# Reading a minibinder's interface with an Appr-1-p processing domain protein

The target is an Appr-1-p processing domain protein from Actinomycetes. The site combines glycine-rich loops with parts of nearby helices and strands, and carries several arginines.

Target sequence: MPTTHTTGDLLTLGLPALAHGCNCRGSMAGGIARQVRERWPALVREYERRCLAGEFRLGDVMPWETPEGVVVYNLATQVERGADARLEAIDATVRAALADAAARGIDRLGVPHLGSGIGGLRWPDVWKLLEDAGAGSPVELVVVGRVHRDRG

Starting minibinder, 78 residues: VKPFDPKLWQKLLDQLTDDQLEELAEITDDIAVHGEAGYEKNYQDFKDLFMKNLGMKEKDIKEVFESLFYNLFGVPSQ

Backbone model:
């Protein structure tokens, strides 16, 4: 499927599946991770448990079935907090999330601008990677650029 | 504009609290969406964050911001 880009709030676009980047230290802070923490605290507790137990490592994916029926893919894209995003981990985790979504009969997977900003990766490099991953999948990868609702 | 320096970026991030990192993530997400249209507002928010919390000089903040901004440049049009 061609990878598409839109703007909006990833959590409110009515997508059947979502993915976001996580560290392996059990910290969900800032950006989309804060929204996930606020909406699905049980997800955060399981993510934290796995991190403390050494069960969430770079390249891992933790699928989470929400009560609303949306599947949330927690992607281990970096080990540490901050500027530690790894292109290869994004590639591996996104491809695994697409494969799991396909197996569930899910037709679209929304992702934010993975690994850029705090994560420190160049967005054009991540975009190319997402294009290539989407091309090999029957699931449409929908890249969602965040629009700040109250900033004008 | 200098190329984005991930090692310098990490050194700055190591000096921020989790709450400050959360605020920063909102700024960087907003940069990715609004690009040049939101430049001045995002620069002011970024500057206030680093000046207030780390005491950085404005010229150094501007240099980091510009490299970060162009590191995020290339968001496809709708």
């Amino acid at each position: 499927m061609p990878t598409t880009h839109t703007t909006g709030d990833l959590l409110t676009l009515g997508l059947p599946a979502l993915a976001h980047g996580c560290n392996c230290r059990g910290s969900m802070a800032g950006g989309i991770a804060r929204q996930v923490r606020e909406r699905w605290p049980a997800l955060v507790r399981e993510y934290e448990r796995r991190c403390l137990a050494g069960e969430f490592r770079l390249g891992d994916v933790m699928p989470w079935e929400t009560p609303e029926g949306v599947v949330v893919y927690n992607l281990a894209t970096q080990v540490e907090r901050g500027a530690d995003a790894r292109l290869e981990a994004i590639d591996a985790t996104v491809r695994a999330a697409l494969a799991d979504a396909a197996a569930r009969g899910i037709d679209r997977l929304g992702v934010p601008h993975l690994g850029s900003g705090i994560g420190g990766l160049r967005w054009p490099d991540v975009w190319k990677l997402l294009e290539d991953a989407g091309a090999g999948s029957p699931v449409e990868l929908v890249v969602v650029g965040r629009v700040h609702r109250d900033r004008g | 504009v200098k190329p984005f320096d991930p090692k310098l970026w990490q050194k700055l991030l190591d000096q921020l609290t989790d709450d400050q990192l959360e605020e920063l993530a909102e700024i960087t997400d907003d940069i990715a969406v609004h690009g040049e249209a939101g430049y001045e507002k995002n620069y002011q928010d970024f500057k206030d964050l680093f000046m207030k919390n780390l005491g950085m000089k404005e010229k150094d903040i501007k240099e980091v911001f510009e490299s970060l901004f162009y590191n995020l440049f290339g968001v496809p049009s709708q």

Every structure here, like every gain, loss or tie, is a computational estimate and not a measurement. Each mutant is built on the best design so far and compared with it, and its changes are kept only where stated.

## Around the glycine-rich loops

Does L72W, in the binder's fourth helix, strengthen or weaken the complex? It is predicted to weaken it. Binder Leu72 rests against target Ser116, whereas tryptophan lies against target Gly120 and Leu121, suggesting that the large ring cannot settle where leucine does.

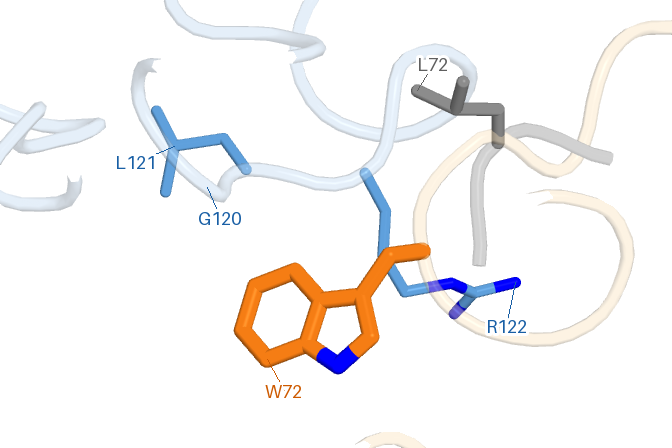
L72W near target Gly120, Leu121 and Arg122 (blue), with the old side chain (gray) overlaid on the pose of the new (orange). Only one of the repeated predictions is pictured each time, with dashes for its possible hydrogen bonds; the discussion ignores those that don't recur across predictions.

What's the likely effect of E22L with A25L, in the second helix? Likely no real change. Binder Glu22 gives up salt bridges to target Arg34 and Arg37, while both leucines meet target Gly31. Binder Asp18 takes over the Arg37 bridge, which may compensate.

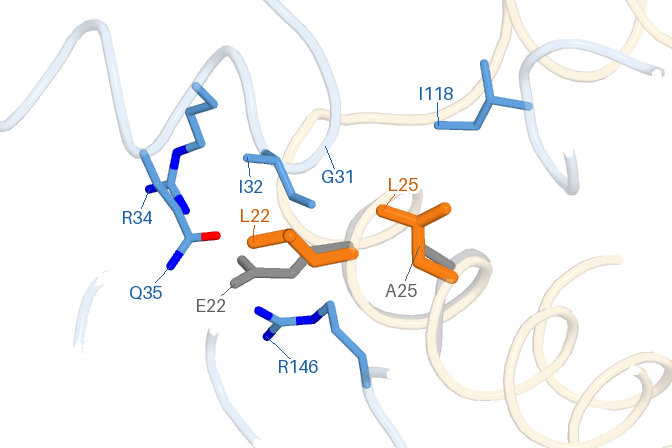
E22L and A25L, overlaid with the old binder, near target Gly31, Arg34, Ile118 and Arg146.

Say we build F4S and D18W into the binder: gain, loss or no real change? A predicted loss. Binder Phe4, in a loop, covers target Gly120, and binder Asp18 pairs with target Arg81. The mutant cannot be placed reliably, so its contacts and each change's share are unknown.

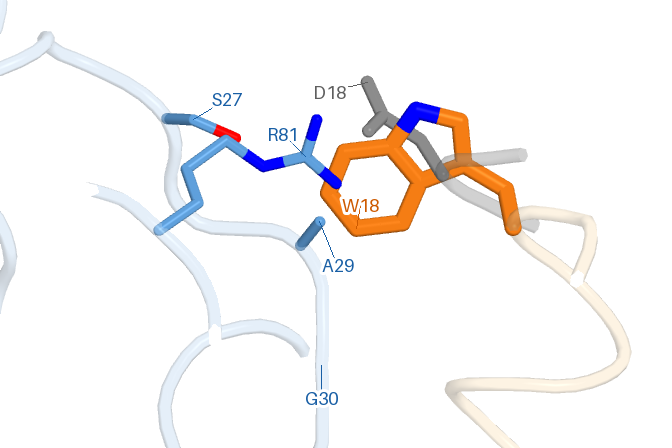
D18W near target Ala29, Gly30 and Arg81.

Is V75A, in the binder's tail, likely to make it stickier? No, likely unchanged. Valine has no lasting partner, and alanine only grazes target Arg122, so trimming the side chain appears to cost little.

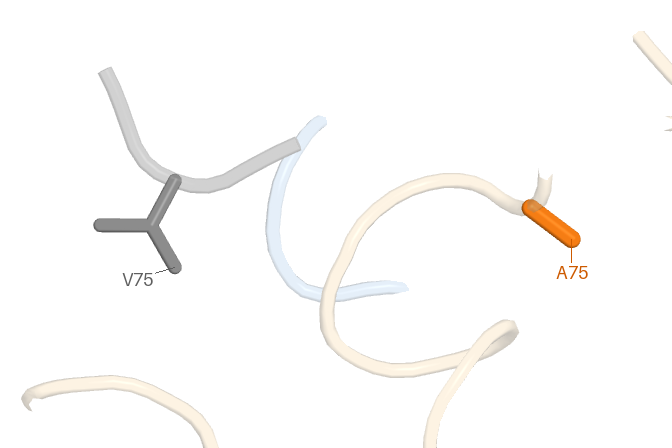
V75A, with the old binder overlaid on the new pose.

Do W9D and A32N together strengthen or weaken the complex? They are predicted to weaken it. In the first helix, binder Trp9 hydrogen-bonds to the backbone of target Gly117 and Ile118; in the second, Ala32 sits against target His113. Both spots may prefer less polar side chains, but the mutant's pose is too uncertain to tell.

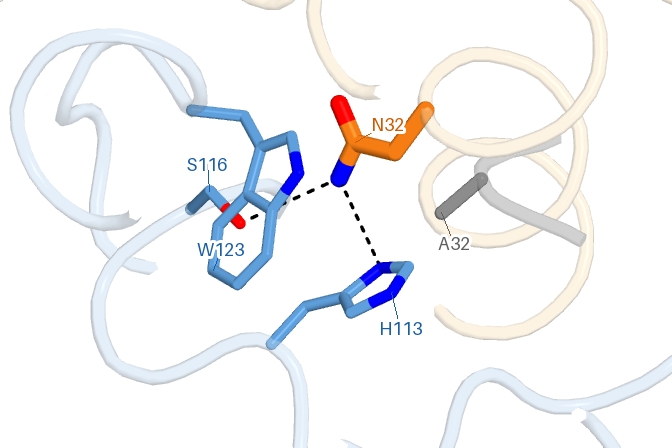
A32N near target His113, Ser116 and Trp123.

What should we expect from Q10L with E22H? Likely a loss in binding. A leucine side chain cannot repeat binder Gln10's hydrogen bond to the backbone of target Ala83, and histidine lacks the charge that pairs binder Glu22 with arginines. Either could matter, and there is no dependable pose to consult.

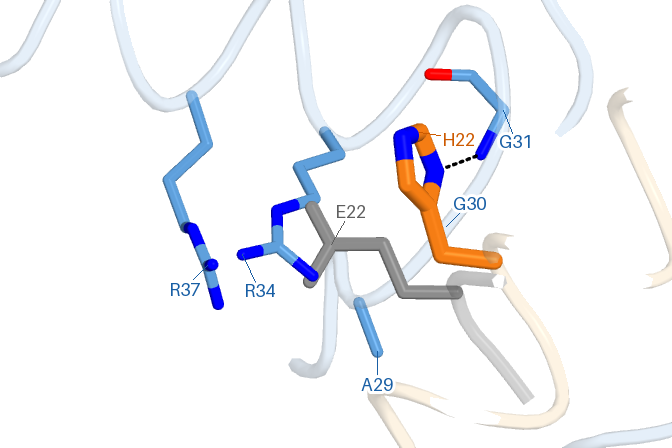
E22H near target Gly30, Arg34 and Arg37.

## Along the second helix and its neighbors

Say we introduce E22D and A32I: gain, loss or neither? A large predicted gain, and this mutant becomes the best design so far. Binder Ile32 keeps alanine's contact with target His113 and also reaches target Trp123, plausibly filling space beside the two rings. Binder residue 22 trades target Arg34 and Arg37 for a salt bridge with Arg146, which binder Glu26 also engages. Neither change is tried alone, so the credit belongs to the pair.

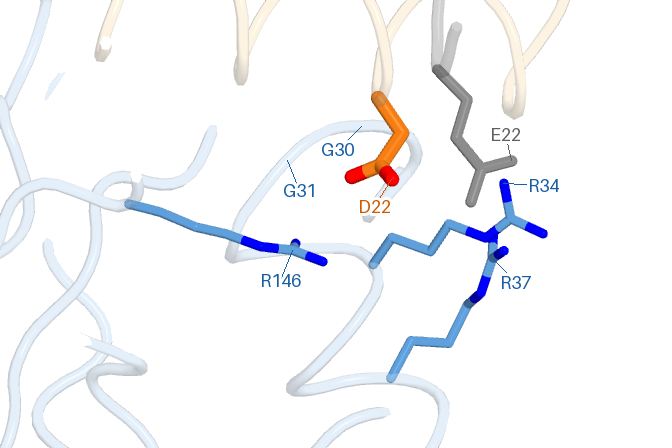
E22D near target Arg34, Arg37 and Arg146.

Are F4L and D18I likely to make the binder stickier? No, likely unchanged. Binder Leu4 lets go of target Gly120, while binder Ile18 keeps a contact with target Ala29 and adds Arg34. These shifts may offset each other.

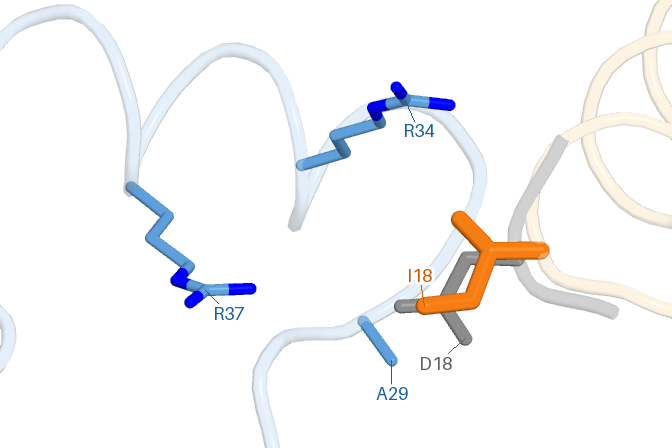
D18I near target Ala29, Arg34 and Arg37.

Do E26R and D30G strengthen or weaken the complex? Neither, by prediction. Binder residue 26 loses its bridge to target Arg146 and brings a positive charge near target Arg151, while binder residue 30 stays marginal. That looks unfavorable, and the contacts do not explain the tie.

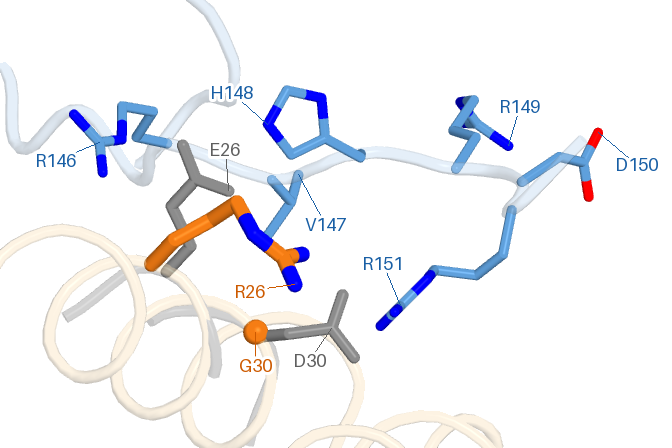
E26R and D30G near target Arg146, Val147 and Arg151.

What's the likely effect of D48R, in the third helix? Likely no real change. Neither side chain holds a contact with the target, which probably explains why reversing the charge is tolerated.

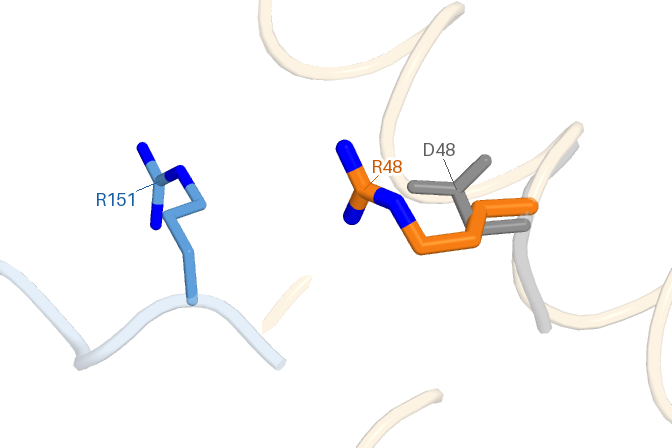
D48R near target Arg151.

Suppose we make D18E and L72V: gain, loss or no real change? A predicted loss. Binder Glu18 gains bridges to target Arg34 and Arg37, but binder residue 72 exchanges its packing against target Ser116 and Gly117 for a backbone hydrogen bond with Trp123. Binder Trp9 and Asn71 also lose contacts along that loop, which may outweigh the new bridges.

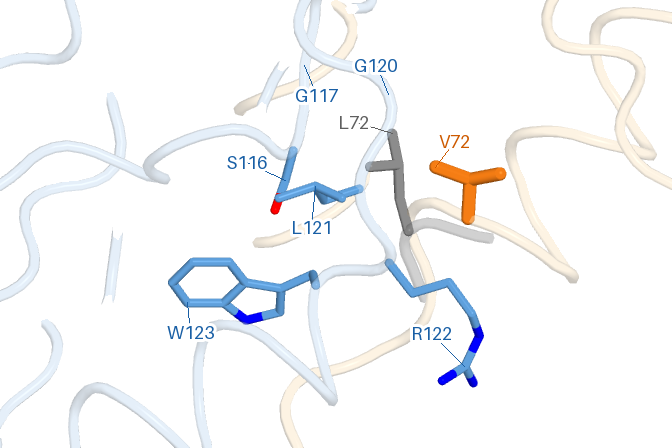
L72V near target Ser116, Gly117 and Trp123.

Is I32L with K41E likely to make the binder stickier? No, likely less sticky. Binder Leu32 still touches target His113 and Trp123, and Glu41, in the binder's third helix, meets target Arg151 more closely than lysine does. The cost may lie elsewhere, since binder Trp9 loses packing with target Gly117, and binder Asn71 loses contacts with target Arg122 and Trp123.

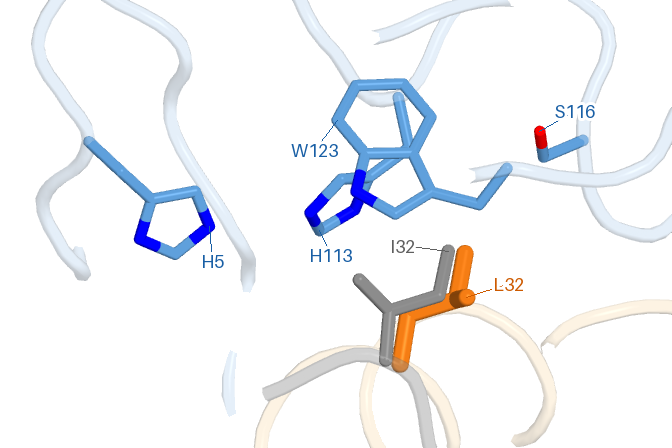
I32L near target His113, Ser116 and Trp123.

Does D30S strengthen or weaken the complex? It is computed to do neither. Aspartate and serine both merely brush target Arg146 and Val147, as befits a position on the rim.

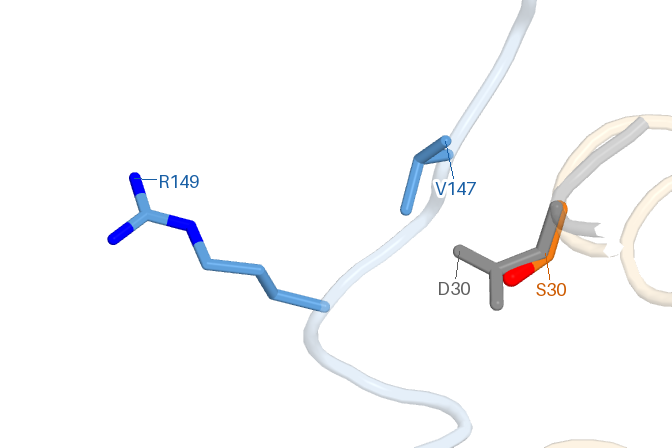
D30S near target Val147 and Arg149.

What's the likely effect of E26V with V33R? Likely a loss in binding. Binder Val26 cannot bridge to target Arg146, and binder Arg33 keeps target Thr7 but loses Val147. Binder Asn71 also drops its backbone bond with target Trp123. The E26R mutant ties without the same bridge, so that loss alone seems an incomplete explanation.

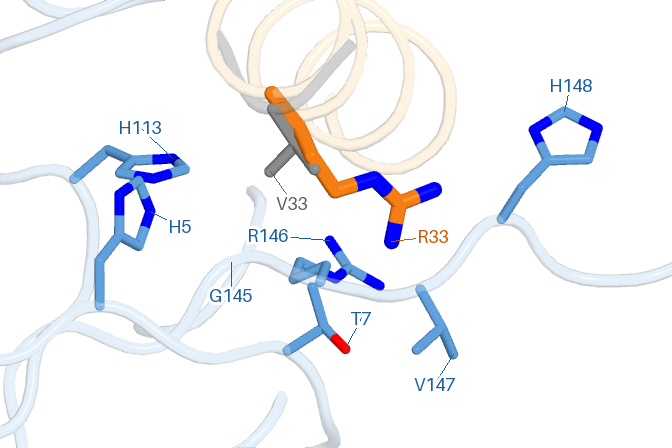
V33R near target Thr7, Arg146 and Val147.

## The fourth helix, the first helix and the tail

Say we combine D30S with L72I: gain, loss or neither? A predicted loss. D30S alone is neutral, which points to L72I. Like valine, isoleucine leaves target Ser116 and Gly117 and makes a backbone bond with target Trp123. Both side chains branch close to the backbone, a shape that may fit this helical position poorly.

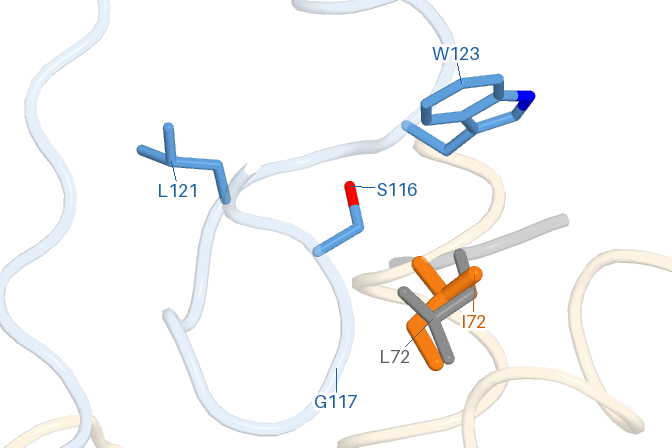
L72I near target Ser116, Gly117 and Trp123.

Would D22Q with L72Q make the binder stickier? No, likely unchanged. Binder Gln22 loses the bridge to target Arg146, while binder Gln72 replaces leucine's packing with hydrogen bonds to the backbone of target Gly120 and Trp123. These may stand in for the matching bonds that binder Asn71 loses.

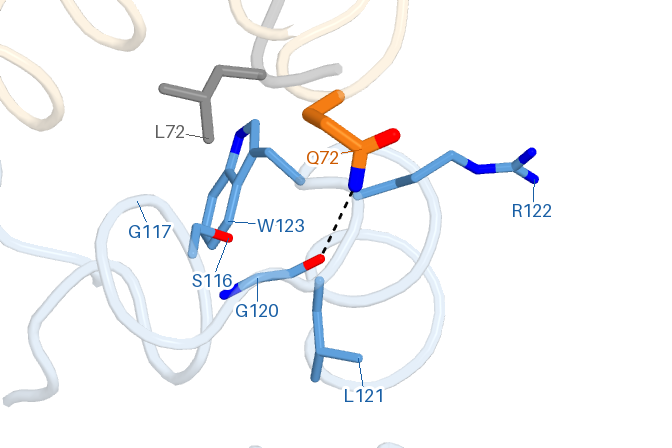
L72Q near target Ser116, Gly120 and Trp123.

Does Q10G strengthen or weaken the complex? It is predicted to weaken it. Binder Gln10 lies against target Gly82 and hydrogen-bonds to the Ala83 backbone, which glycine scarcely reaches. Losing these contacts is a plausible cause, and glycine may also loosen the first helix.

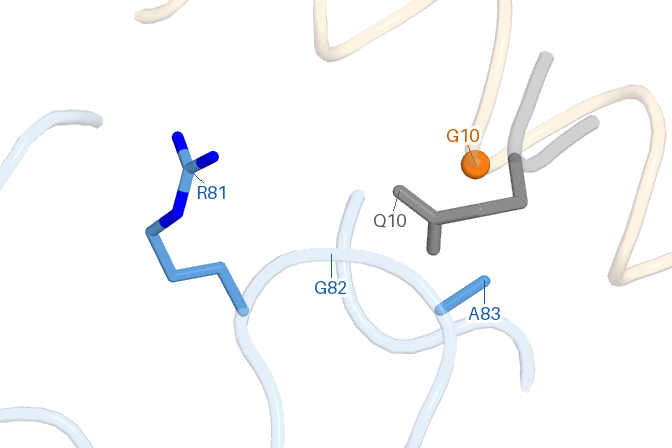
Q10G near target Arg81, Gly82 and Ala83.

What should we expect from Y70E with V75P? Likely a gain in binding, and both changes are kept. Binder residue 70, in the fourth helix, has no stable partner before or after. Unlike valine, binder Pro75 nestles against target Pro124 and Trp127, and its backbone hydrogen-bonds to target Trp123. The rigid ring may help seat the tail, although Y70E could also contribute.

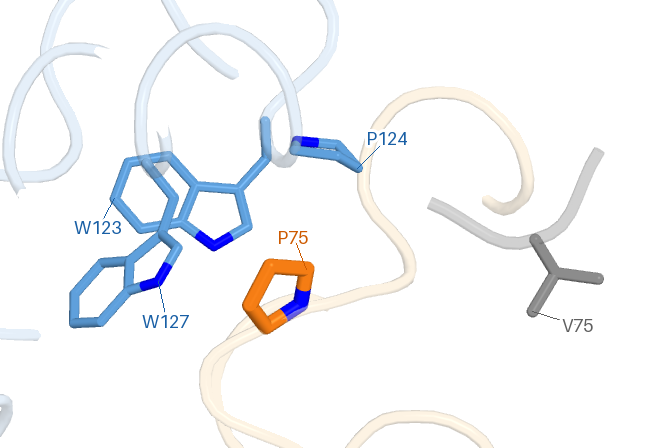
V75P, overlaid with the old binder, near target Trp123, Pro124 and Trp127.

Say we engineer F73T into the fourth helix: gain, loss or no real change? A predicted gain, and it is kept. Phenylalanine only skims target Pro124 and threonine holds no contact, so the benefit seems indirect. Binder Glu70 now bridges to target Arg122, binder Pro75 moves its backbone bond to that arginine, and binder Pro76 meets target Pro124. Binder Leu72 loses its packing with target Ser116 and Gly117, so that contact appears dispensable here.

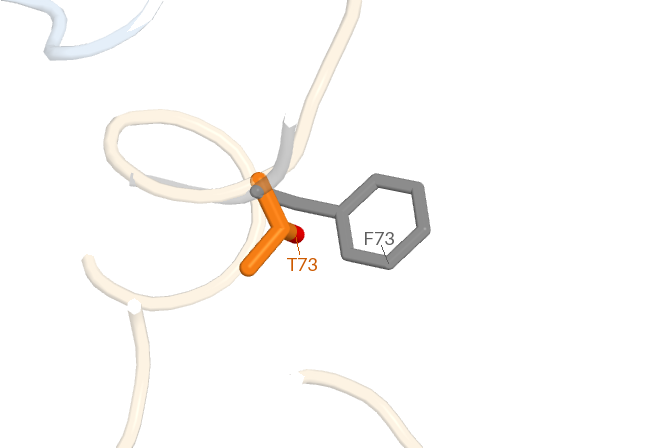
F73T in close-up.

## The whole interface

The best design overall carries E22D, A32I, Y70E, F73T and V75P. It is predicted to bind far better than the start, with a confidently modelled interface.

Its sequence: VKPFDPKLWQKLLDQLTDDQLDELAEITDDIIVHGEAGYEKNYQDFKDLFMKNLGMKEKDIKEVFESLFENLTGPPSQ

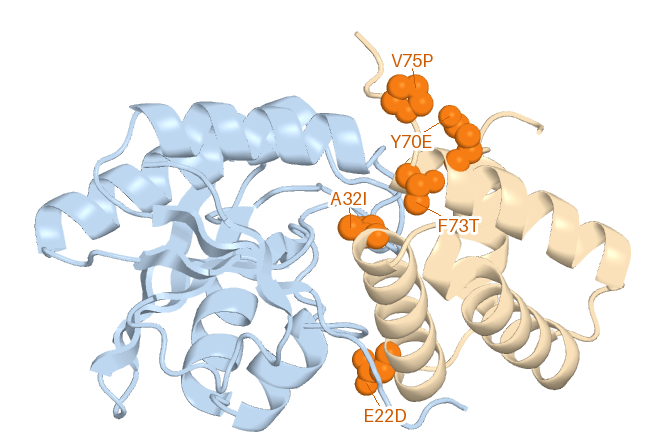
The final complex, with the target pale blue, the binder pale orange and side chains that differ from the start as orange spheres.

The predictions favor a binder that hydrogen-bonds to the backbone of the target's loops through Trp9, Gln10 and Asn71, with nonpolar Leu13 and Leu21 against target Ile118. They favor a hydrophobic isoleucine at binder position 32, against target His113 and Trp123, together with aspartate at 22. Acidic binder residues meet the target's arginines, though individual bridges can be expendable. Toward the tail, the preferred combination is an acidic Glu70, a small Thr73 and a rigid Pro75.

The predictions argue against glycine at binder position 10 and tryptophan at 72, and probably against isoleucine or valine there. The pairs F4S with D18W, W9D with A32N, Q10L with E22H, I32L with K41E, and E26V with V33R are also disfavored, while binder positions 30 and 48 appear to leave room for variation.